Designing a nanobody against archaeal ribosomal protein eS17

The target is the small ribosomal subunit protein eS17 from Archaea.

Target sequence: MGKVRPRLVKRAAEQMVEKHPAKFSEEFGNNKKSVSALLEVPSKRVRNMIAGYTTRLVKQDKRKQQ

Starting nanobody, numbered sequentially rather than by an antibody scheme: QVQLQESGGGLVQAGGSLKLSCTASGLTVIINPMGWFRQIARKKREFVASIVVLLGSINYLDSVKGRFIISRDDAKNTLYLQMNSLKPEDTAVYYCAARRALSTSTRVEDFKYWGQGTQVTVSS

Modelled complex:
């Protein structure tokens, strides 16, 4: 049985943003919904960790475009 | 809207090989748990193989272990089942299946999305 790890959170967020860039934004609330639509995770804490990381990734991508 | 579409089934002699494909949309093979099930004649669907990329988990039915290899092409969003050393007992309709819930479960009732199935027939 696999357990949720910090590395899993990072990998999930990276794959979600890469594969579904239009579903993610700089807004955490939006990203929580998008994570839930793509994957059902064991806890709200894990979902929020992934969403937080996706938010960080989107902000990083936007800075590169400027 | 989730869609799974299998291909690659057919008739093959015992000892031969086939490679099944499952193209997914609405789900992502590297995000969502994916698997293969089969239905032999009038029996219930049985688990064959699964991959949960995010958890680093690959599972096989004991009777196919060493003969079947599950794999994926992330760019094509496609799941594969390489079936080697085929036996008449492997004759079945093979189904691609998927779920949103992140776990390593291999139970048929935990997979929510299903393809239409592809027939594999292994002759003596």
């Amino acid at each position: 049985m696999g357990k949720v790890r910090p590395r899993l959170v990072k990998r999930a967020a990276e794959q979600m943003v890469e594969k579904h860039p239009a579903k993610f934004s700089e807004e955490f609330g939006n990203n929580k919904k998008s994570v839930s639509a793509l994957l059902e995770v064991p806890s709200k804490r894990v979902r929020n960790m992934i969403a937080g990381y996706t938010t960080r990734l989107v902000k990083q991508d936007k800075r590169k475009q400027q | 809207q989730v869609q799974l579409q299998e291909s690659g089934g057919g008739l093959v002699q015992a000892g031969g090989s086939l490679k099944l494909s499952c193209t997914a949309s609405g789900l992502t093979v590297i995000i969502n748990p994916m698997g293969w099930f089969r239905q032999i004649a009038r029996k219930k669907r049985e688990f064959v193989a699964s991959i949960v990329v995010l958890l680093g988990s690959i599972n096989y039915l004991d009777s196919v272990k060493g003969r079947f290899i599950i794999s994926r092409d992330d760019a094509k969003n496609t799941l594969y089942l390489q079936m080697n050393s085929l036996k008449p007992e492997d004759t079945a309709v093979y189904y691609c299946a998927a779920r949103r819930a992140l776990s390593t479960s291999t139970r048929v009732e935990d997979f929510k999305y299903w393809g239409q199935g592809t027939q594999v027939t292994v002759s003596s």

All structures and effects on binding here are computed, not measured, and reflect a prediction model's assessment of the interface.

Mutant 1. Leu102Phe changes a CDR3 residue of the starting nanobody that rests against the target's Leu8 and Leu39 and forms a backbone-to-backbone hydrogen bond with Glu40. The predicted effect is strongly negative, and the starting design remains the running best. No reliable complex emerges, so new contacts cannot be assigned. The ring may be a poor shape for this hydrophobic site.

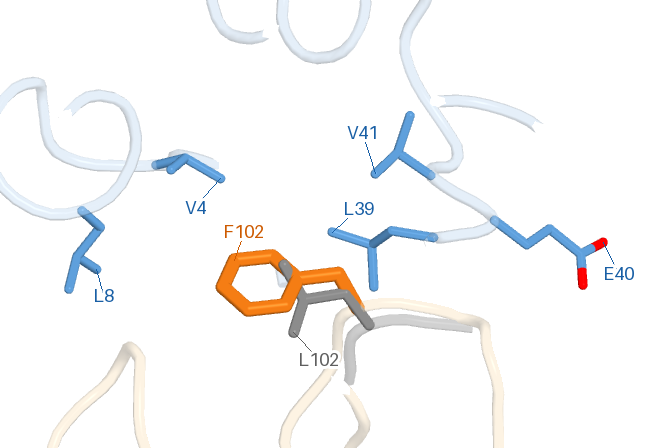
Leu102Phe, with the old side chain in gray, the new one in orange, and target residues including Leu8, Leu39 and Glu40 in blue. The close-ups each come from a single predicted structure, whose polar contacts are dashed; only those that persist from model to model count as bonds in the text.

Mutant 2. Leu54Phe replaces a CDR2 leucine that touches the target's Leu8, Arg11 and Ala12. It is expected to reduce affinity sharply and is dropped. The nanobody can no longer be placed with confidence, perhaps because leucine fits against this target helix in a way that a rigid ring cannot.

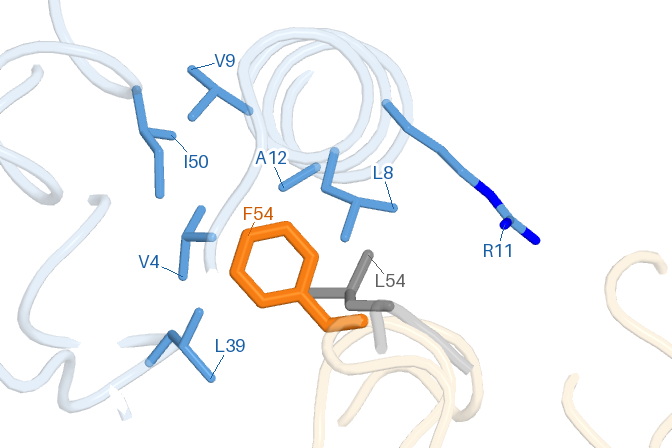
Leu54Phe beside target residues including Leu8, Arg11 and Ala12.

Mutant 3. Ala101Arg alters a CDR3 residue that only grazes the target's Glu40. The mutation is predicted to be harmless but no improvement, so alanine stays. The arginine lies against Glu40 and forms a salt bridge with it. The cost of desolvating the charges and ordering a long side chain may cancel that attraction.

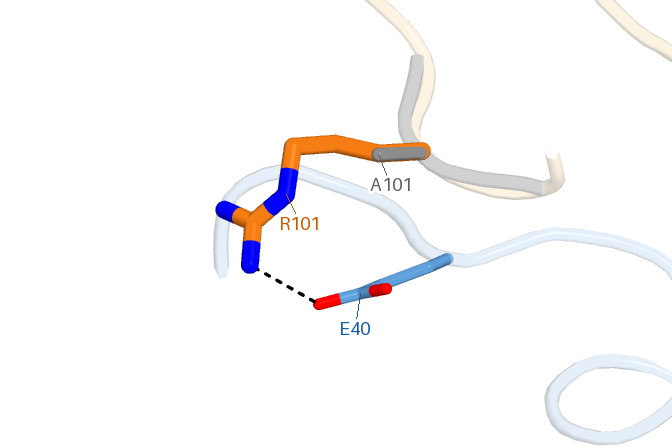
Ala101Arg with the target's Glu40.

Mutant 4. Gly56Asp adds a side chain at a CDR2 position with no consistent target contact. The predicted effect is positive, and this mutant becomes the running best. Asp56 forms salt bridges with the target's Arg7 and Arg11. The gain probably comes from meeting a basic patch with a negative charge, at a position that has no existing contact to give up.

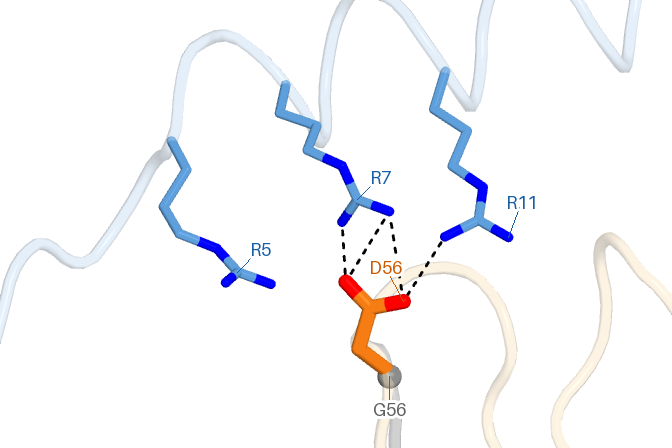
Gly56Asp with the target's Arg5, Arg7 and Arg11.

Mutant 5. Arg100Ser, made on the design carrying Asp56, shortens a CDR3 residue that hydrogen-bonds to the backbone of the target's Ala37 and pairs its own backbone with that of Glu40. It is predicted to be harmful and is not kept. Serine retains the backbone pairing and adds a hydrogen bond to Glu40, but the Ala37 bond disappears, as does one between the nanobody's Asn32 and the backbone of the target's Leu38. These losses seem to outweigh the new bond.

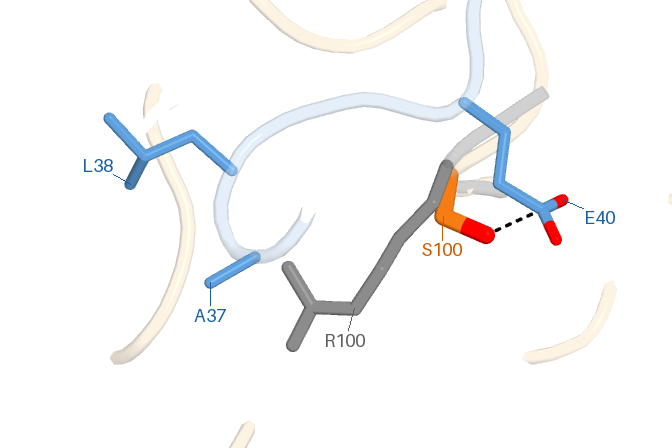
Arg100Ser with the target's Ala37, Leu38 and Glu40.

Mutant 6. Arg100Gly removes the side chain from the same residue, which links to the target's Ala37 and Glu40. This is expected to reduce affinity, so arginine stays. The backbone pairing with Glu40 survives, while the Ala37 bond and the bond from the nanobody's Asn32 to the target's Leu38 are again lost. Main-chain pairing alone appears to be only part of this position's contribution.

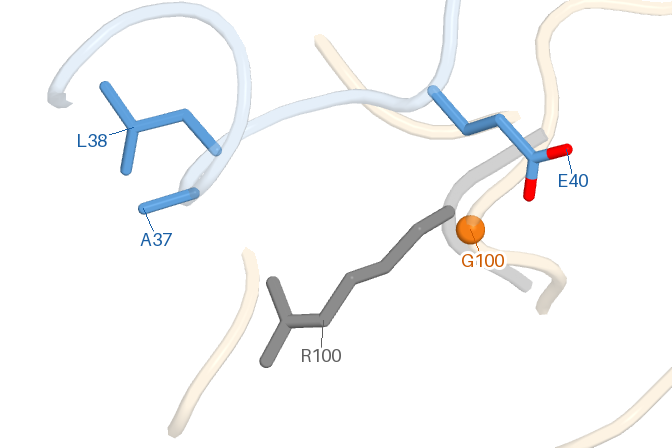
Arg100Gly near Ala37, Leu38 and Glu40 of the target.

Mutant 7. Ile31Phe changes a CDR1 residue nestled against the target's Gln15, Met16 and Leu39. The mutation is predicted to be very harmful and is discarded. There is no trustworthy bound arrangement to inspect. Because isoleucine touches both a helix and a loop of the target, a reasonable inference is that it fills a space whose shape does not suit phenylalanine.

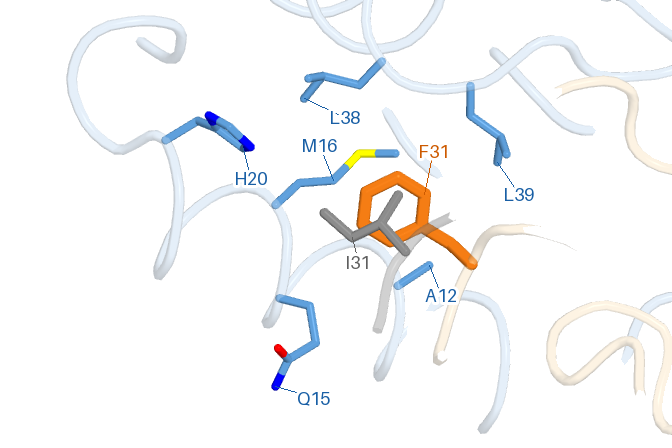
Ile31Phe among target residues including Gln15, Met16 and Leu39.

Mutant 8. Arg100Lys substitutes another basic residue for the arginine bonded to the backbones of the target's Ala37 and Glu40. The predicted effect is neutral, and the running best is unchanged. Lysine preserves both bonds and leans on Glu40, while the nanobody's Ala101 loses its contact there. A long, positively charged hydrogen-bond donor seems to be what reaching the Ala37 backbone requires.

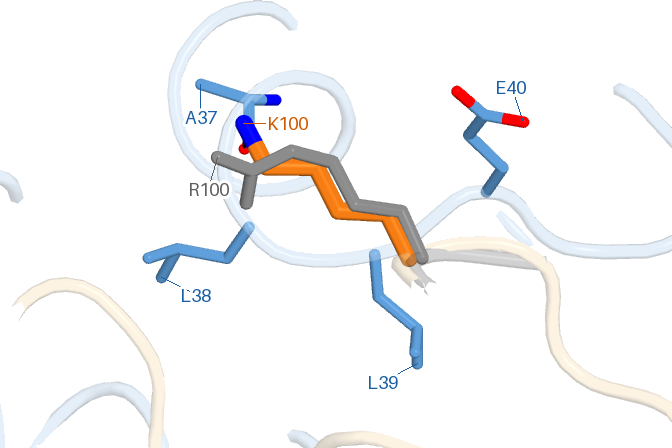
Arg100Lys with the target's Ala37, Leu38, Leu39 and Glu40.

Mutant 9. Ile31Glu puts an acid in place of the isoleucine that contacts the target's Gln15, Met16 and Leu39. It is expected to reduce affinity greatly, and isoleucine is retained. The model finds no dependable complex. A carboxylate beside methionine and leucine would probably shed water without compensation, besides losing isoleucine's fit.

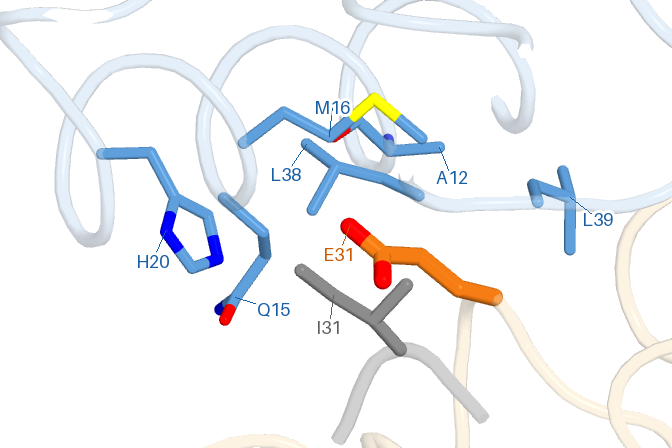
Ile31Glu with nearby target residues, including Gln15, Met16 and Leu39.

Mutant 10. Thr28Asp replaces a CDR1 threonine that touches the target's Lys19 and hydrogen-bonds to His20. The mutation is predicted to be helpful and joins Gly56Asp in the running best. Asp28 keeps a hydrogen bond to His20 and now lies against that residue instead of Lys19. Elsewhere, the nanobody's framework residue Asp74 gains a backbone hydrogen bond to Lys19, and its Arg100 takes over from Ala101 in resting against the target's Glu40. The benefit may come from a small resettling of the interface, since Asp28 shows no salt bridge.

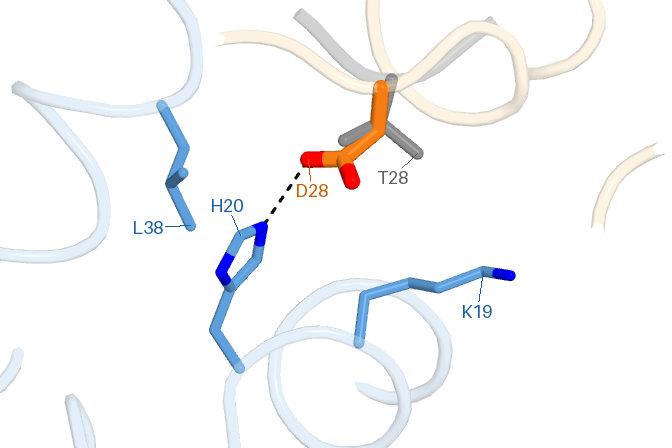
Thr28Asp with the target's Lys19, His20 and Leu38.

Mutant 11. Ile31Val, made on the Thr28Asp + Gly56Asp design, trims a carbon from the side chain that meets the target's Gln15, Met16 and Leu39. The predicted effect is strongly negative, so the mutation is rejected. Valine touches the same residues, but the nanobody's Asp28 loses its hold on the target's His20, and its Val53 loses a backbone hydrogen bond to the target's Arg11. The nanobody's Arg72 also comes near the like-charged Arg11, although Asp56 gains a salt bridge with the target's Arg5. A slightly underfilled site may shift the whole nanobody and disturb distant contacts.

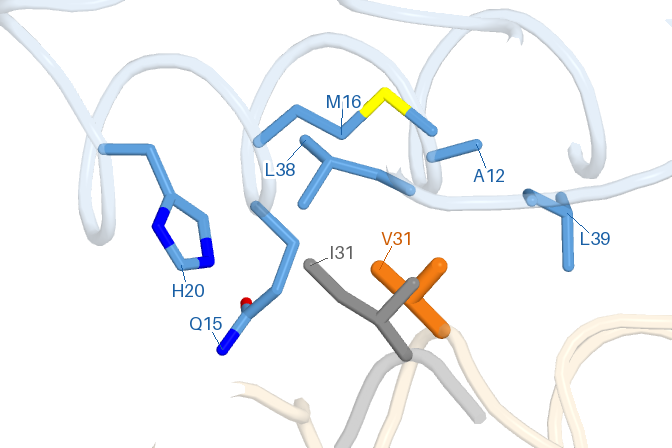
Ile31Val amid target residues including Gln15, Met16, His20 and Leu39.

Mutant 12. Val52Thr introduces a hydroxyl at a CDR2 position that makes no lasting contact with the target. Affinity is expected to stay about the same, and valine is kept. Threonine makes no regular contact either, which probably explains why this similarly shaped residue is tolerated.

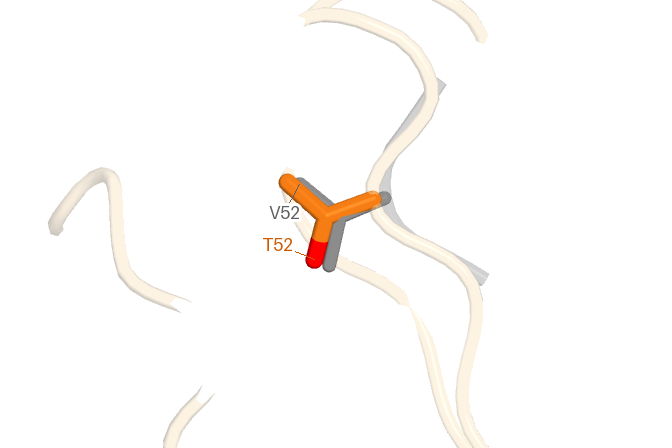
Val52Thr, with no target residue close enough to be drawn.

Mutant 13. Leu55Trp enlarges a CDR2 residue that sits against the target's Leu8. It is predicted to be harmful and is not carried forward. Tryptophan gives up Leu8 and merely brushes the target's Lys3 and Arg11. It apparently trades useful hydrophobic packing for glancing contacts with charged residues.

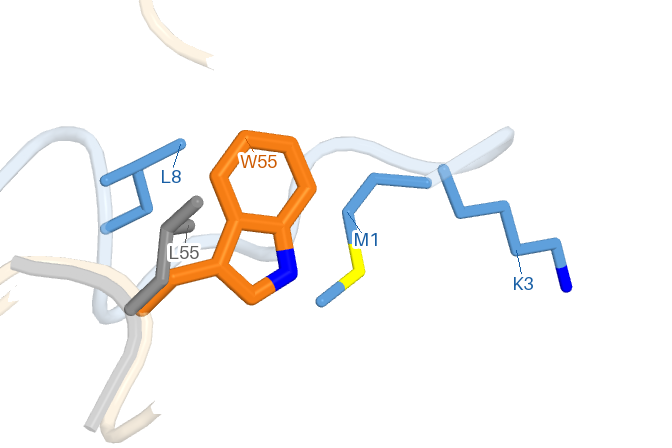
Leu55Trp with the target's Met1, Lys3 and Leu8.

Mutant 14. Leu102Phe is now tried with both aspartate mutations present, where the leucine still contacts the target's Leu8 and Leu39 and pairs with the Glu40 backbone. The mutation is again expected to reduce affinity sharply, and leucine stays. This time the complex can be interpreted: phenylalanine keeps those interactions and also reaches the target's Val41. The contacts do not explain the loss, though the ring may fit with some strain.

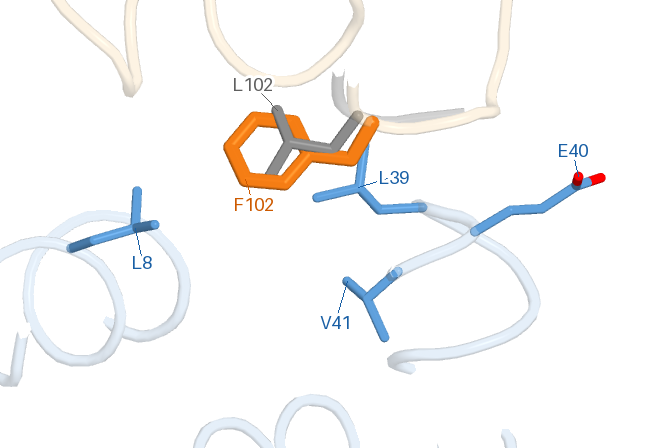
Leu102Phe with the target's Leu8, Leu39, Glu40 and Val41.

Mutant 15. Ile31Asp places a short acidic side chain where isoleucine meets the target's Gln15, Met16 and Leu39. The predicted effect is strongly negative, leaving the running best as it is. The position of the nanobody becomes uncertain. As with glutamate, the likely problem is a charged group of unsuitable shape in a largely nonpolar site.

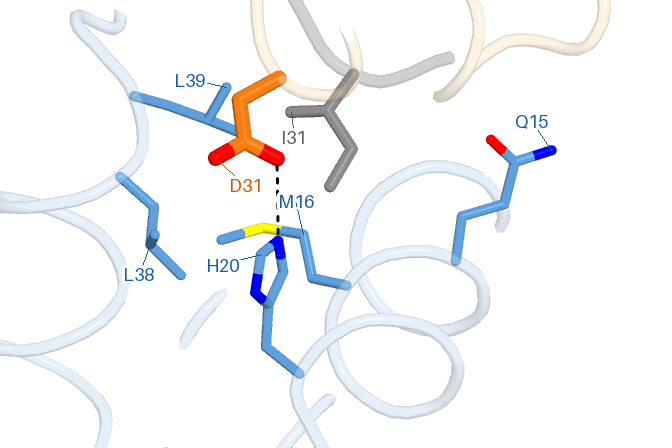
Ile31Asp near target residues including Gln15, Met16 and Leu39.

Mutant 16. Leu54Glu changes the CDR2 leucine that, in the running best, lies against the target's Arg11 and Ala12. It is predicted to be very harmful and is set aside. No credible docking results, despite the possibility of pairing with Arg11. Taken with Leu54Phe, this suggests that both leucine's shape and its nonpolar character matter.

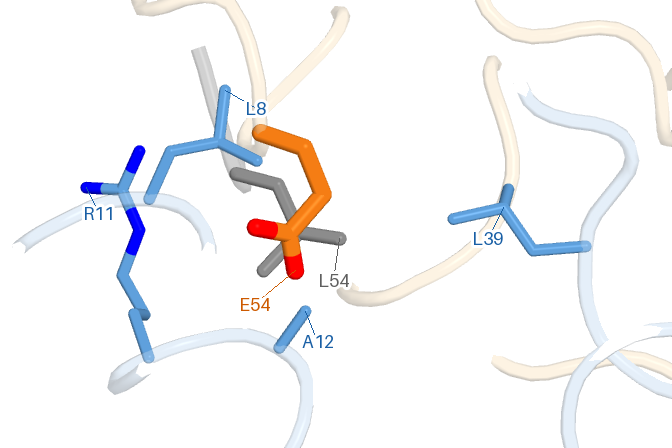
Leu54Glu with the target's Leu8, Arg11, Ala12 and Leu39.

Mutant 17. Arg100Ala truncates the arginine that bonds to the backbones of the target's Ala37 and Glu40 and now also rests on Glu40. The predicted effect is negative, so arginine remains. Alanine maintains the Glu40 interactions but loses the Ala37 bond, and the nanobody's Asn32 lets go of the target's Leu38. This repeats the pattern of serine and glycine, suggesting that small residues lack the necessary reach.

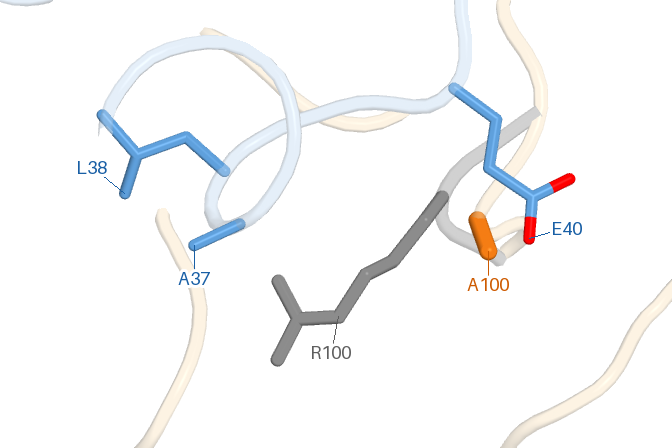
Arg100Ala beside the target's Ala37, Leu38 and Glu40.

Mutant 18. Ile31Ala leaves a methyl group where isoleucine contacts the target's Gln15, Met16 and Leu39. A large reduction in affinity is expected, and the mutant is dropped. The model cannot settle on a bound structure. Alanine presumably leaves the site underfilled, consistent with the result for valine.

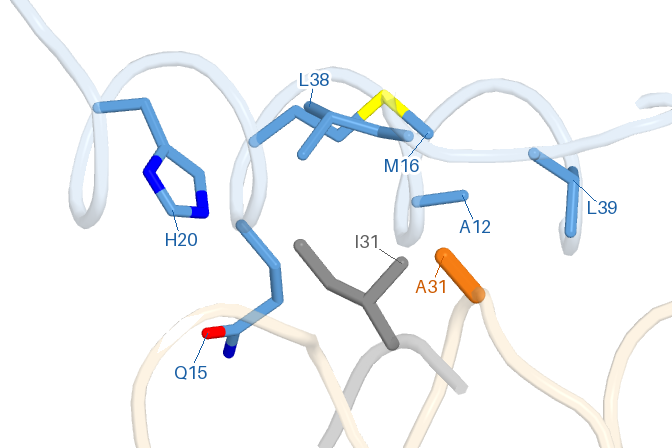
Ile31Ala with target residues including Gln15, Met16 and Leu39.

Mutant 19. Arg100Trp puts an aromatic residue in place of the arginine that engages the target's Ala37 and Glu40. It is predicted to be harmful and is not adopted. Tryptophan spreads across the target's Leu38, Leu39 and Glu40 and keeps the backbone pairing, while the nanobody's Ala101 regains contact with Glu40. The Ala37 bond is missing, however. Every unfavorable substitution here loses it and the neutral lysine keeps it, making that bond the likeliest explanation.

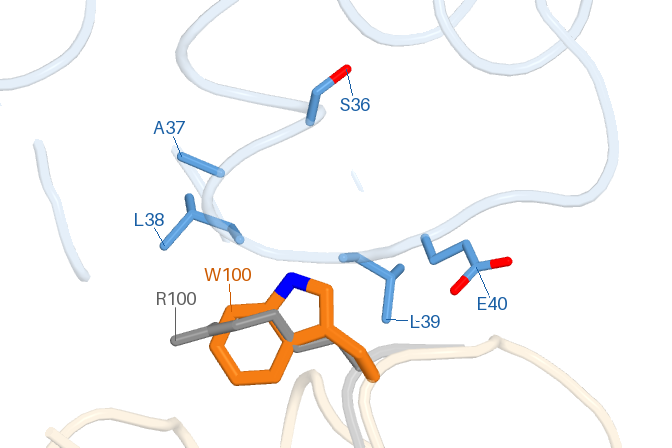
Arg100Trp with target residues Ser36 through Glu40.

The best design overall is Thr28Asp + Gly56Asp. Its modelled interface is confident, and the mutations together are expected to enhance affinity greatly over the starting nanobody.

Final sequence: QVQLQESGGGLVQAGGSLKLSCTASGLDVIINPMGWFRQIARKKREFVASIVVLLDSINYLDSVKGRFIISRDDAKNTLYLQMNSLKPEDTAVYYCAARRALSTSTRVEDFKYWGQGTQVTVSS

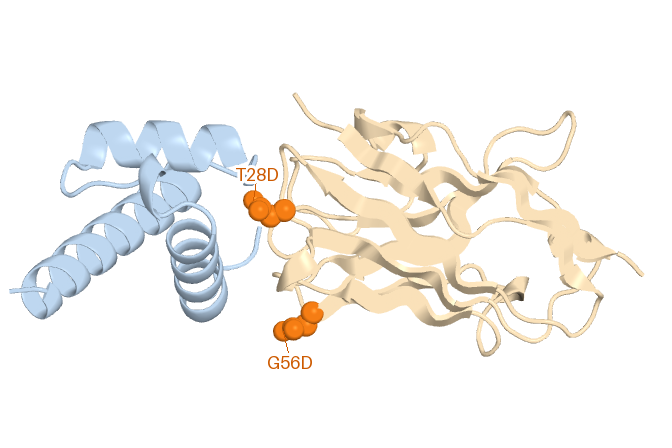
The final complex, with the target in pale blue, the nanobody in pale orange, and the Asp28 and Asp56 side chains as orange spheres.

For this target, the predictions favor a closely fitted aliphatic core. The nanobody's Ile31 sits against the target's Gln15, Met16 and Leu39, and none of the replacements tried, even valine, is tolerated. Leucine is preferred at position 54 against the target's Arg11 and Ala12, at 55 against Leu8, and at 102 against Leu8 and Leu39. The nanobody's Ile30 and Asn32 also make contacts, but their preferences are untested.

Around this core, the predictions favor aspartate at 56 for a salt bridge with the target's Arg11, aspartate at 28 against its His20, and arginine or lysine at 100 to reach its Ala37 backbone. The main chain at nanobody positions 100 and 102 pairs with that of the target's Glu40. The predictions argue against aromatic residues at 31, 54, 55, 100 and 102, acids at 31 and 54, and smaller aliphatic residues at 31 or very short ones at 100. They do not reward added contacts as such, and the gains come from polar mutations that leave the core residues in place.